# Shaping a nanobody against a DUF968 protein

A binder at this site must cover greasy leucine, isoleucine and aromatic side chains while accommodating the charged residues among them. The site spans loops and helices of a DUF968 domain-containing protein from Flavobacteriaceae. All structures and binding effects described here are computed, not measured.

Target sequence: MKEKRIQSRKHLEFVCSLDCCIKDISCQGPIQAHHLLKPWIGSRGMGMRADDRNAIPLCFYHHAQLHTKYGNEERFFERYFRSPDYGRKLAASLWKKNN

Starting nanobody: QVQLVESGGGLVQAGGSLRLSCAASERISSLNLTGWFRQAPGKEREFVAAIIKLGDVTDYADSVKGRFTISRDNNKNTISLQMNSLKPEDTAVYYCAAGSLYTRIGVAERYDHWGQGTQVTVSS

Backbone model:
Amino acid sequence: MKEKRIQSRKHLEFVCSLDCCIKDISCQGPIQAHHLLKPWIGSRGMGMRADDRNAIPLCFYHHAQLHTKYGNEERFFERYFRSPDYGRKLAASLWKKNN
Amino acid sequence: QVQLVESGGGLVQAGGSLRLSCAASERISSLNLTGWFRQAPGKEREFVAAIIKLGDVTDYADSVKGRFTISRDNNKNTISLQMNSLKPEDTAVYYCAAGSLYTRIGVAERYDHWGQGTQVTVSS
């Protein structure tokens, strides 16, 4: 039995209202909702992003850095937090606080 | 200017437990980064634990993982450190601290406001 996918505009608006999860002196540009490539809940189908429960806030600079410099979420979070699963923990926590 | 006041220190036997509290002059929900550091006589101040506003994400020094728990209590307006399975090497003055950034939270320079500290002594 497949898990129910959750889409929530309210949750994405909440995520975009938060600080960049990196929040260091390099932060630049608007906050974007980044959907985790390795979700904490649910699954990704081919060509689909994780559902909205897997969204975290990244500013434009750090969001671009993730895709262009690292290409790998776990390396990105290991670099900043020495915790490759940091994004999954954060997304789960943000969903619980807002729902 | 944020003012931080620690309490709950004291003398305890090895293997025992103690709970530290940190009261803040502002609502703790407005503090981006809060944490605990400790300093034993003749040593540098060292990181113990931190919690960030974004998602209440926590981090701990390796020496205290599994024994210590940091938490925020918005109703009491306190940041707490639950210390279990205490060892003599945990003896130190414990400081509550607050800062504004979410990375390198184990570095004392990230913290702009400090309490005056509370003594914890663990006897063997």
């Amino acid at each position: 039995m497949k898990e129910k996918r959750i889409q929530s505009r309210k949750h994405l608006e909440f995520v975009c209202s938060l600080d960049c999860c990196i929040k260091d002196i390099s932060c630049q540009g608007p906050i974007q909702a980044h959907h985790l490539l390795k979700p904490w809940i649910g699954s990704r189908g081919m060509g689909m992003r994780a559902d909205d429960r897997n969204a975290i806030p990244l500013c434009f600079y750090h969001h671009a850095q993730l895709h262009t410099k690292y290409g790998n979420e776990e390396r990105f979070f290991e670099r900043y937090f020495r915790s490759p699963d940091y994004g999954r923990k954060l997304a789960a926590s943000l969903w619980k606080k807002n729902n | 200017q944020v003012q931080l006041v620690e309490s709950g220190g004291g003398l305890v036997q090895a293997g025992g437990s103690l709970r530290l509290s940190c009261a803040a002059s502002e609502r703790i929900s407005s503090l981006n980064l809060t944490g605990w550091f400790r300093q034993a006589p003749g040593k540098e101040r060292e990181f113990v634990a931190a919690i960030i506003k974004l998602g209440d994400v926590t981090d701990y020094a390796d020496s205290v993982k599994g024994r210590f728990t940091i938490s925020r209590d918005n109703n009491k307006n306190t940041i707490s450190l639950q210390m279990n399975s205490l060892k003599p090497e945990d003896t130190a003055v414990y400081y509550c601290a607050a800062g504004s950034l979410y990375t390198r939270i184990g570095v004392a320079e990230r913290y702009d406001h400090w309490g005056q500290g509370t003594q914890v002594t663990v006897s063997s």

Numbering runs sequentially along each chain, not by an antibody scheme. The nanobody's CDR2 loop lies against the target helix carrying Y86 to K97, while CDR3 spans target D19 to D24, Y80 and F81. Each mutant is made from, and compared with, the incumbent: the best design so far.

## Around target K23 and K97

N32M alters a CDR1 asparagine that only grazes target D19 and K23. The mutation is predicted to impair binding and is dropped. Methionine does pack against K23, so the contacts leave the loss unexplained.

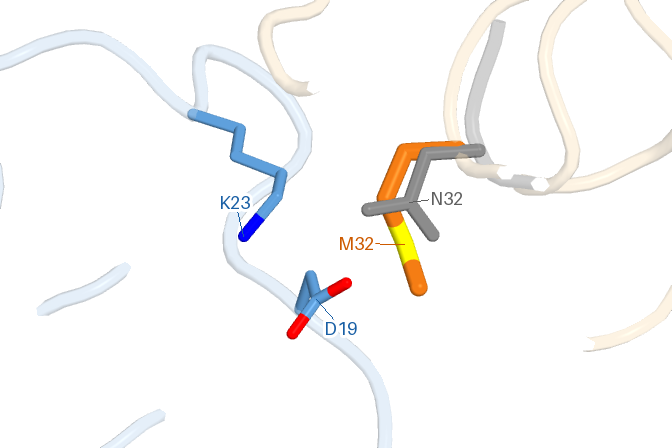
N32M beside target D19 and K23, with the old side chain gray, the new one orange and target residues blue. Throughout, dashed lines are the polar contacts of just the one model drawn; a bond that most other predictions lack is treated as absent in the text.

S100H replaces a CDR3 serine that brushes target K23. Predicted affinity is lower, and serine stays. Histidine has no reliable modelled placement, so the cause is uncertain.

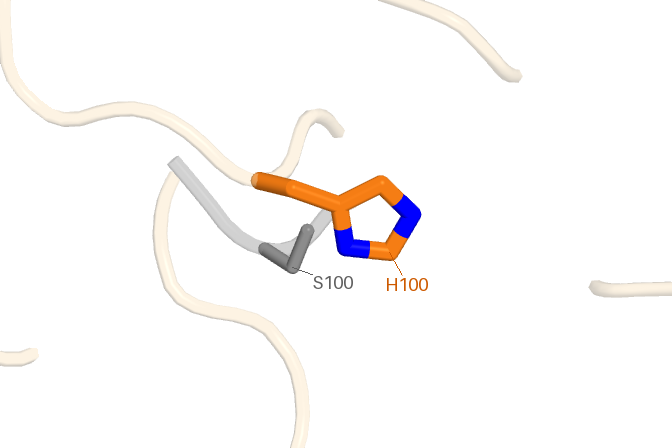
S100H, with no target residue near enough to draw.

In CDR2, D56P removes an aspartate that packs against target K97 and forms a salt bridge with it. The change is predicted to be tolerated, without displacing the incumbent. Proline's backbone hydrogen-bonds to target S93, binder T58 bonds to target K89, and binder I52 gains packing on target F81 and Y86. These additions may offset the lost bridge.

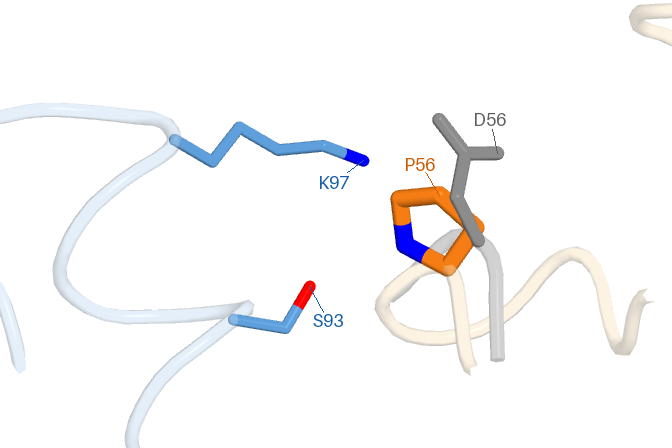
D56P with target S93 and K97.

## CDR3 and the hydrophobic surfaces beside it

L101Y, R104Y and I105P arrive together. L101 rests on target K23 and D24, while R104 and I105 have no steady partner. The trio is predicted to improve binding and becomes the incumbent. Y101 packs on target D24 and P105 on F81. Y104 packs against target R79 and Y80, hydrogen-bonds to R79, and pairs its backbone with that of Y80. Engaging two idle positions plausibly helps, though no single mutation can take the credit.

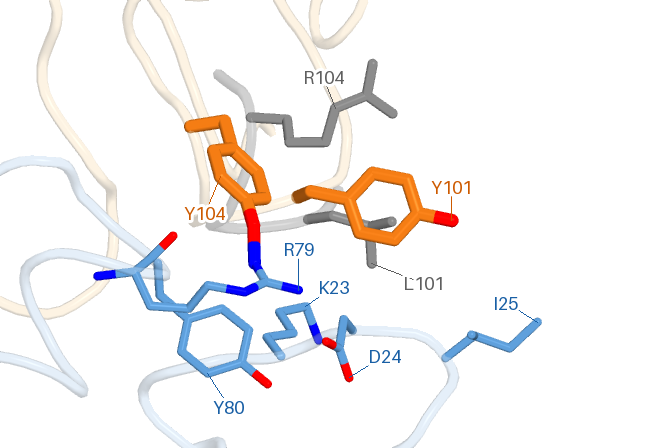
L101Y and R104Y with target K23, D24, I25, R79 and Y80.

Y102S removes a ring that packs on target D19, C21 and K23 and hydrogen-bonds to D19. This is expected to hurt, so tyrosine remains. Serine makes only glancing contacts, probably because it is too short to fill the space or carry a hydroxyl as far as D19.

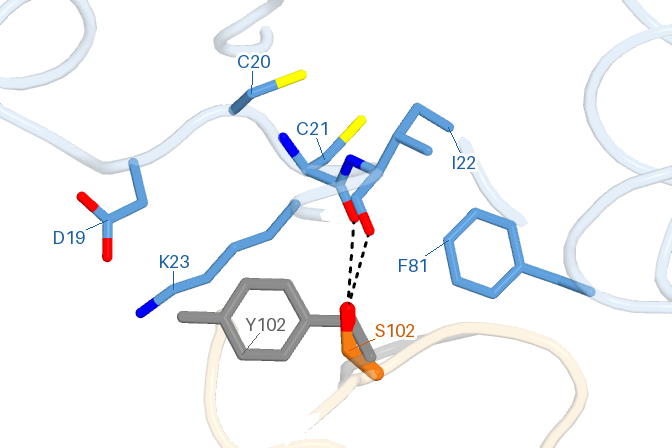
Y102S with target D19 through K23 and F81.

Y101F takes the hydroxyl off the tyrosine lying against target D24. Predicted affinity is essentially unchanged, and the incumbent stands. Phenylalanine keeps the same packing, suggesting that the hydroxyl adds little.

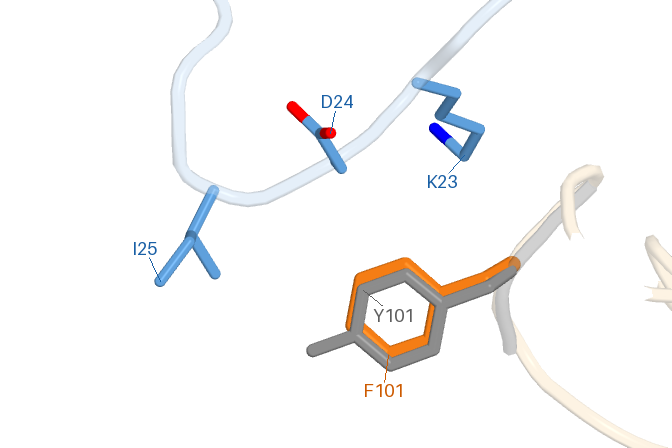
Y101F with target K23, D24 and I25.

T103W puts tryptophan where threonine nestles among target I22, Y80 and F81. The mutation is predicted to be severely damaging and is discarded. The model cannot place tryptophan with confidence; a likely explanation is that its double ring exceeds the available room.

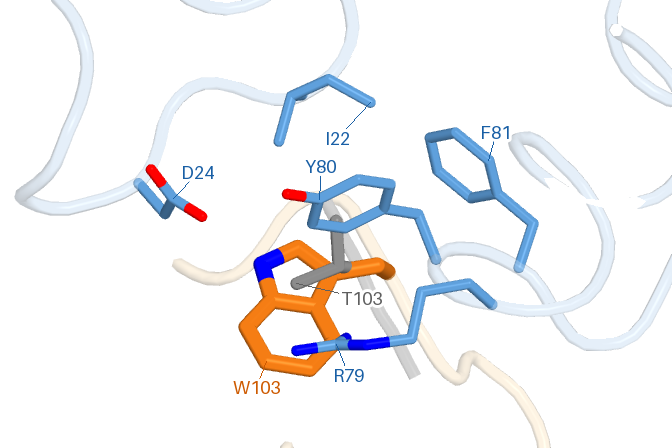
T103W with target I22, D24, R79, Y80 and F81.

Over in CDR2, L54M changes the leucine packed against target L18, C21 and L90. Predicted affinity falls, and leucine is kept. Methionine retains C21 and L90 but trades L18 for target D19 and P57, while several contacts elsewhere loosen. It may seat the loop differently, so being hydrophobic is apparently not enough.

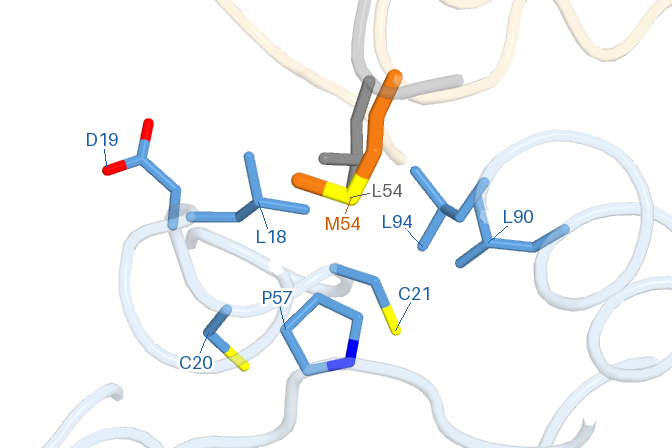
L54M with target L18 through C21, P57, L90 and L94.

## The stretch from target R79 to R82

Y104F alters the tyrosine that hydrogen-bonds to target R79, packs on R79 and Y80, and pairs backbones with Y80. It is expected neither to help nor to hurt, and is not adopted. The bonds to R79 vanish while the packing and backbone pairing survive, so those bonds look dispensable.

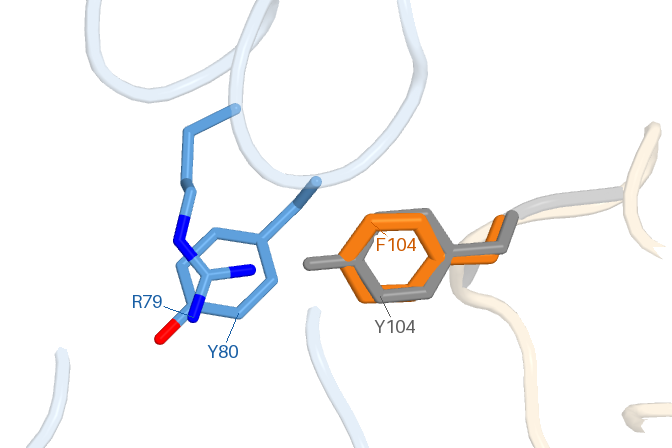
Y104F with target R79 and Y80.

Y104L removes that same ring from target R79 and Y80, and is combined with V107R, at a valine barely reaching target R82. The pair is predicted to be advantageous and forms the new incumbent. L104 keeps the backbone bond to Y80 and packs on target Y80, F81 and R82. R107 sits near the like charge of R82, which would ordinarily be unfavorable. Leucine's fit may be responsible, but neither mutation is tested alone.

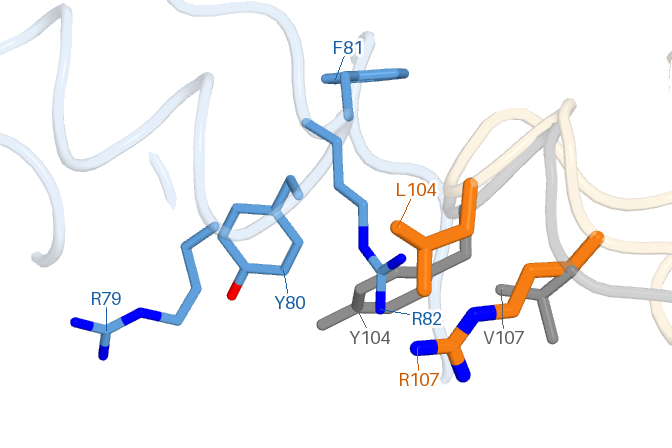
Y104L and V107R with target R79, Y80, F81 and R82.

T103A trims the threonine lying among target I22, Y80 and F81. Predicted affinity rises, and alanine is carried forward. It still packs on I22 and Y80, and its backbone now hydrogen-bonds to that of I22. Together with the tryptophan result, this suggests a tight spot where a small side chain lets the main chains meet.

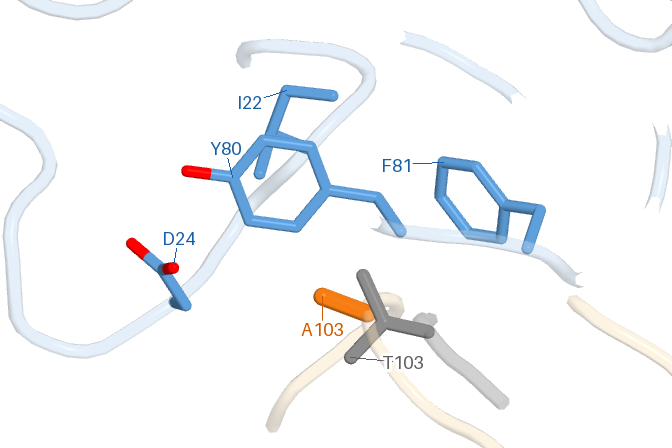
T103A with target I22, D24, Y80 and F81.

## The margin of CDR3 and the helix facing CDR2

S100L revisits the serine that skims target K23. The mutation is predicted to be tolerated, leaving the incumbent in place. Leucine makes equally little contact, so size alone seems not to explain the earlier histidine result.

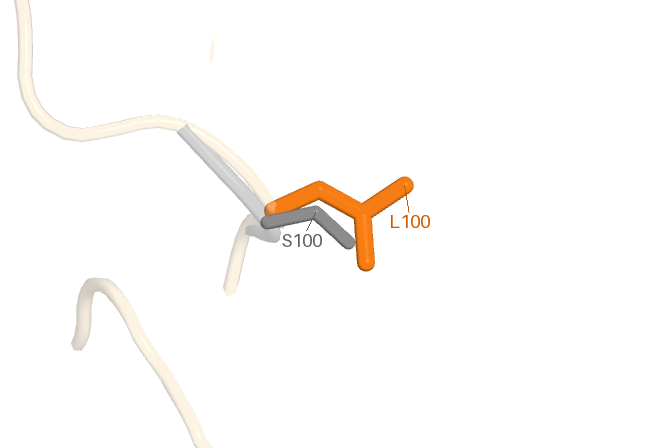
S100L, with no target residue within drawing range.

L54Q introduces an amide where leucine touches target L18, C21 and L90. Predicted affinity holds steady, and leucine stays. Glutamine keeps the C21 and L90 packing and hydrogen-bonds to the backbone of target D19, while binder Y102 loses its hold on D19. The new bond, which methionine's side chain cannot supply, may compensate for leaving L18.

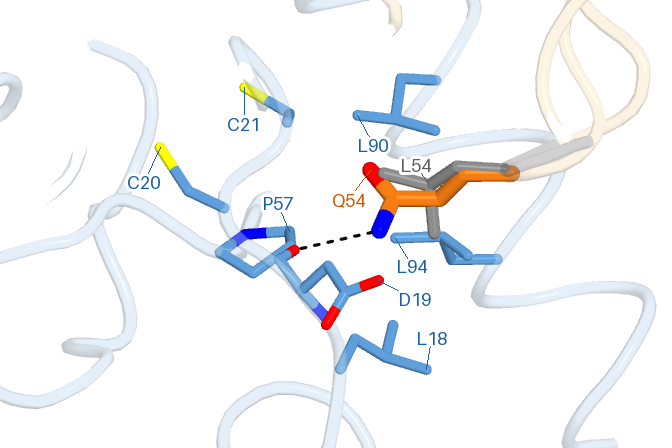
L54Q with target L18 through C21, P57, L90 and L94.

One mutant combines D56E, S100D and L104V. Beforehand, D56 bridges to target K97, S100 brushes K23, and L104 packs and pairs backbones with Y80. The set is predicted to leave binding about the same and is not retained. E56 has no steady partner, D100 remains peripheral, and V104 preserves both interactions with Y80. Unless opposing effects cancel, the K97 bridge again looks optional.

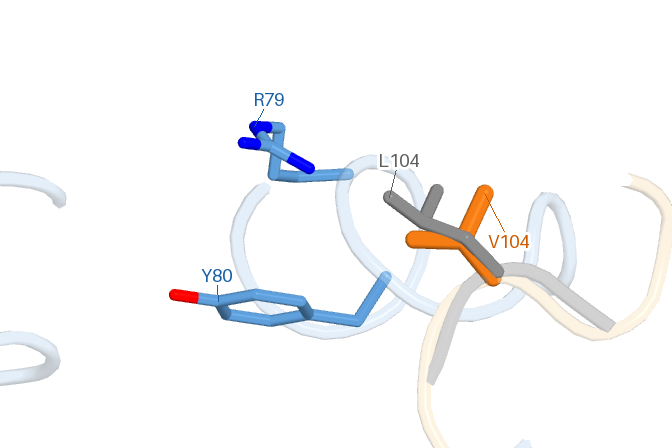
L104V with target R79 and Y80.

G55T and T58I change a glycine whose backbone hydrogen-bonds to target S93 and a threonine that grazes target K89. Together they are expected to hurt badly, and both are dropped. T55 packs on target Y86 and L90, I58 finds no stable contact, and binder L54 takes over the S93 bond while leaving target L18 and C21. A side chain at 55 may displace the loop, although I58 could share the blame.

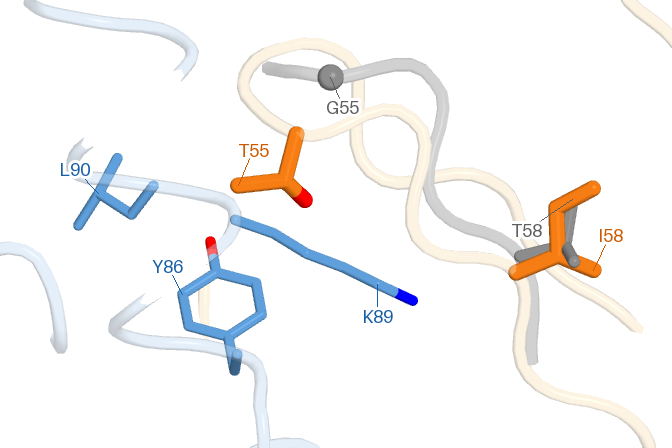
G55T and T58I with target Y86, K89 and L90, the old binder overlaid on the new pose.

G55Y replaces the same S93-bonded glycine, alongside Y101W at the tyrosine covering target K23, D24 and I25. Predicted affinity is far lower, so the incumbent stands. W101 keeps those partners, but Y55 only skims target L94 and K97, and both the S93 bond and binder D56's salt bridge disappear. Suspicion falls on losing glycine, which fits tight spaces and unusual backbone angles, though neither pair isolates it.

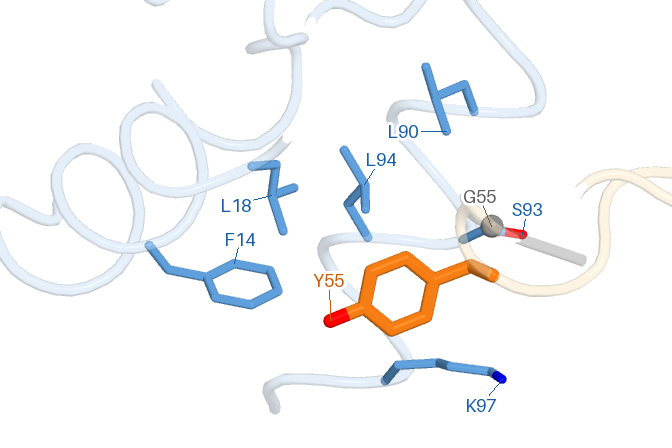
G55Y with target F14, L18, L90, S93, L94 and K97.

V57A shortens a CDR2 valine packed on target Y86 and L90. This is predicted to improve binding, and the mutant becomes the incumbent. Alanine touches only Y86, and binder I52 loses its own contact with that ring. Relief of crowding is possible, but the contacts do not explain the gain.

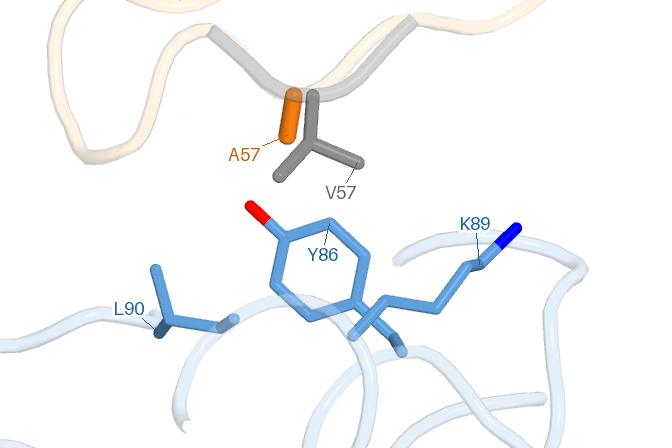
V57A with target Y86, K89 and L90.

## The whole interface

The best design overall carries V57A, L101Y, T103A, R104L, I105P and V107R. Its predicted affinity is far higher than that of the starting nanobody, and its interface is modelled with confidence.

Final nanobody: QVQLVESGGGLVQAGGSLRLSCAASERISSLNLTGWFRQAPGKEREFVAAIIKLGDATDYADSVKGRFTISRDNNKNTISLQMNSLKPEDTAVYYCAAGSYYALPGRAERYDHWGQGTQVTVSS

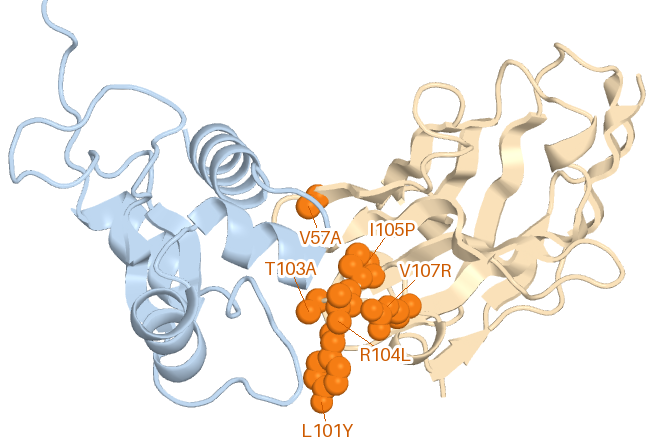
The final complex, with the target pale blue, the binder pale orange and side chains that differ from the start as orange spheres.

The predictions favor a CDR3 that lies close enough to pair backbones with target K23, I22 and Y80, through binder positions 102, 103 and 104 respectively. They favor tyrosine at 102, reaching target D19, and a small residue at 103, with alanine the best tried. Position 104 accepts several hydrophobic side chains against target Y80, and the best design uses leucine. Beside these, tyrosine or phenylalanine at 101 covers target D24, and proline at 105 meets F81.

In CDR2, the predictions favor leucine or glutamine at 54 against target C21 and L90, glycine at 55 beside S93, and alanine at 57 against Y86. The salt bridge to target K97 appears replaceable. Binder D59 and D62 also bridge to target R82 in the final model, but their contribution is untested.

The predictions disfavor bulk at binder position 103, serine at 102, methionine at 32 or 54, histidine at 100 and, probably, replacing G55. Overall, they reward a close fit more consistently than larger side chains or extra contacts.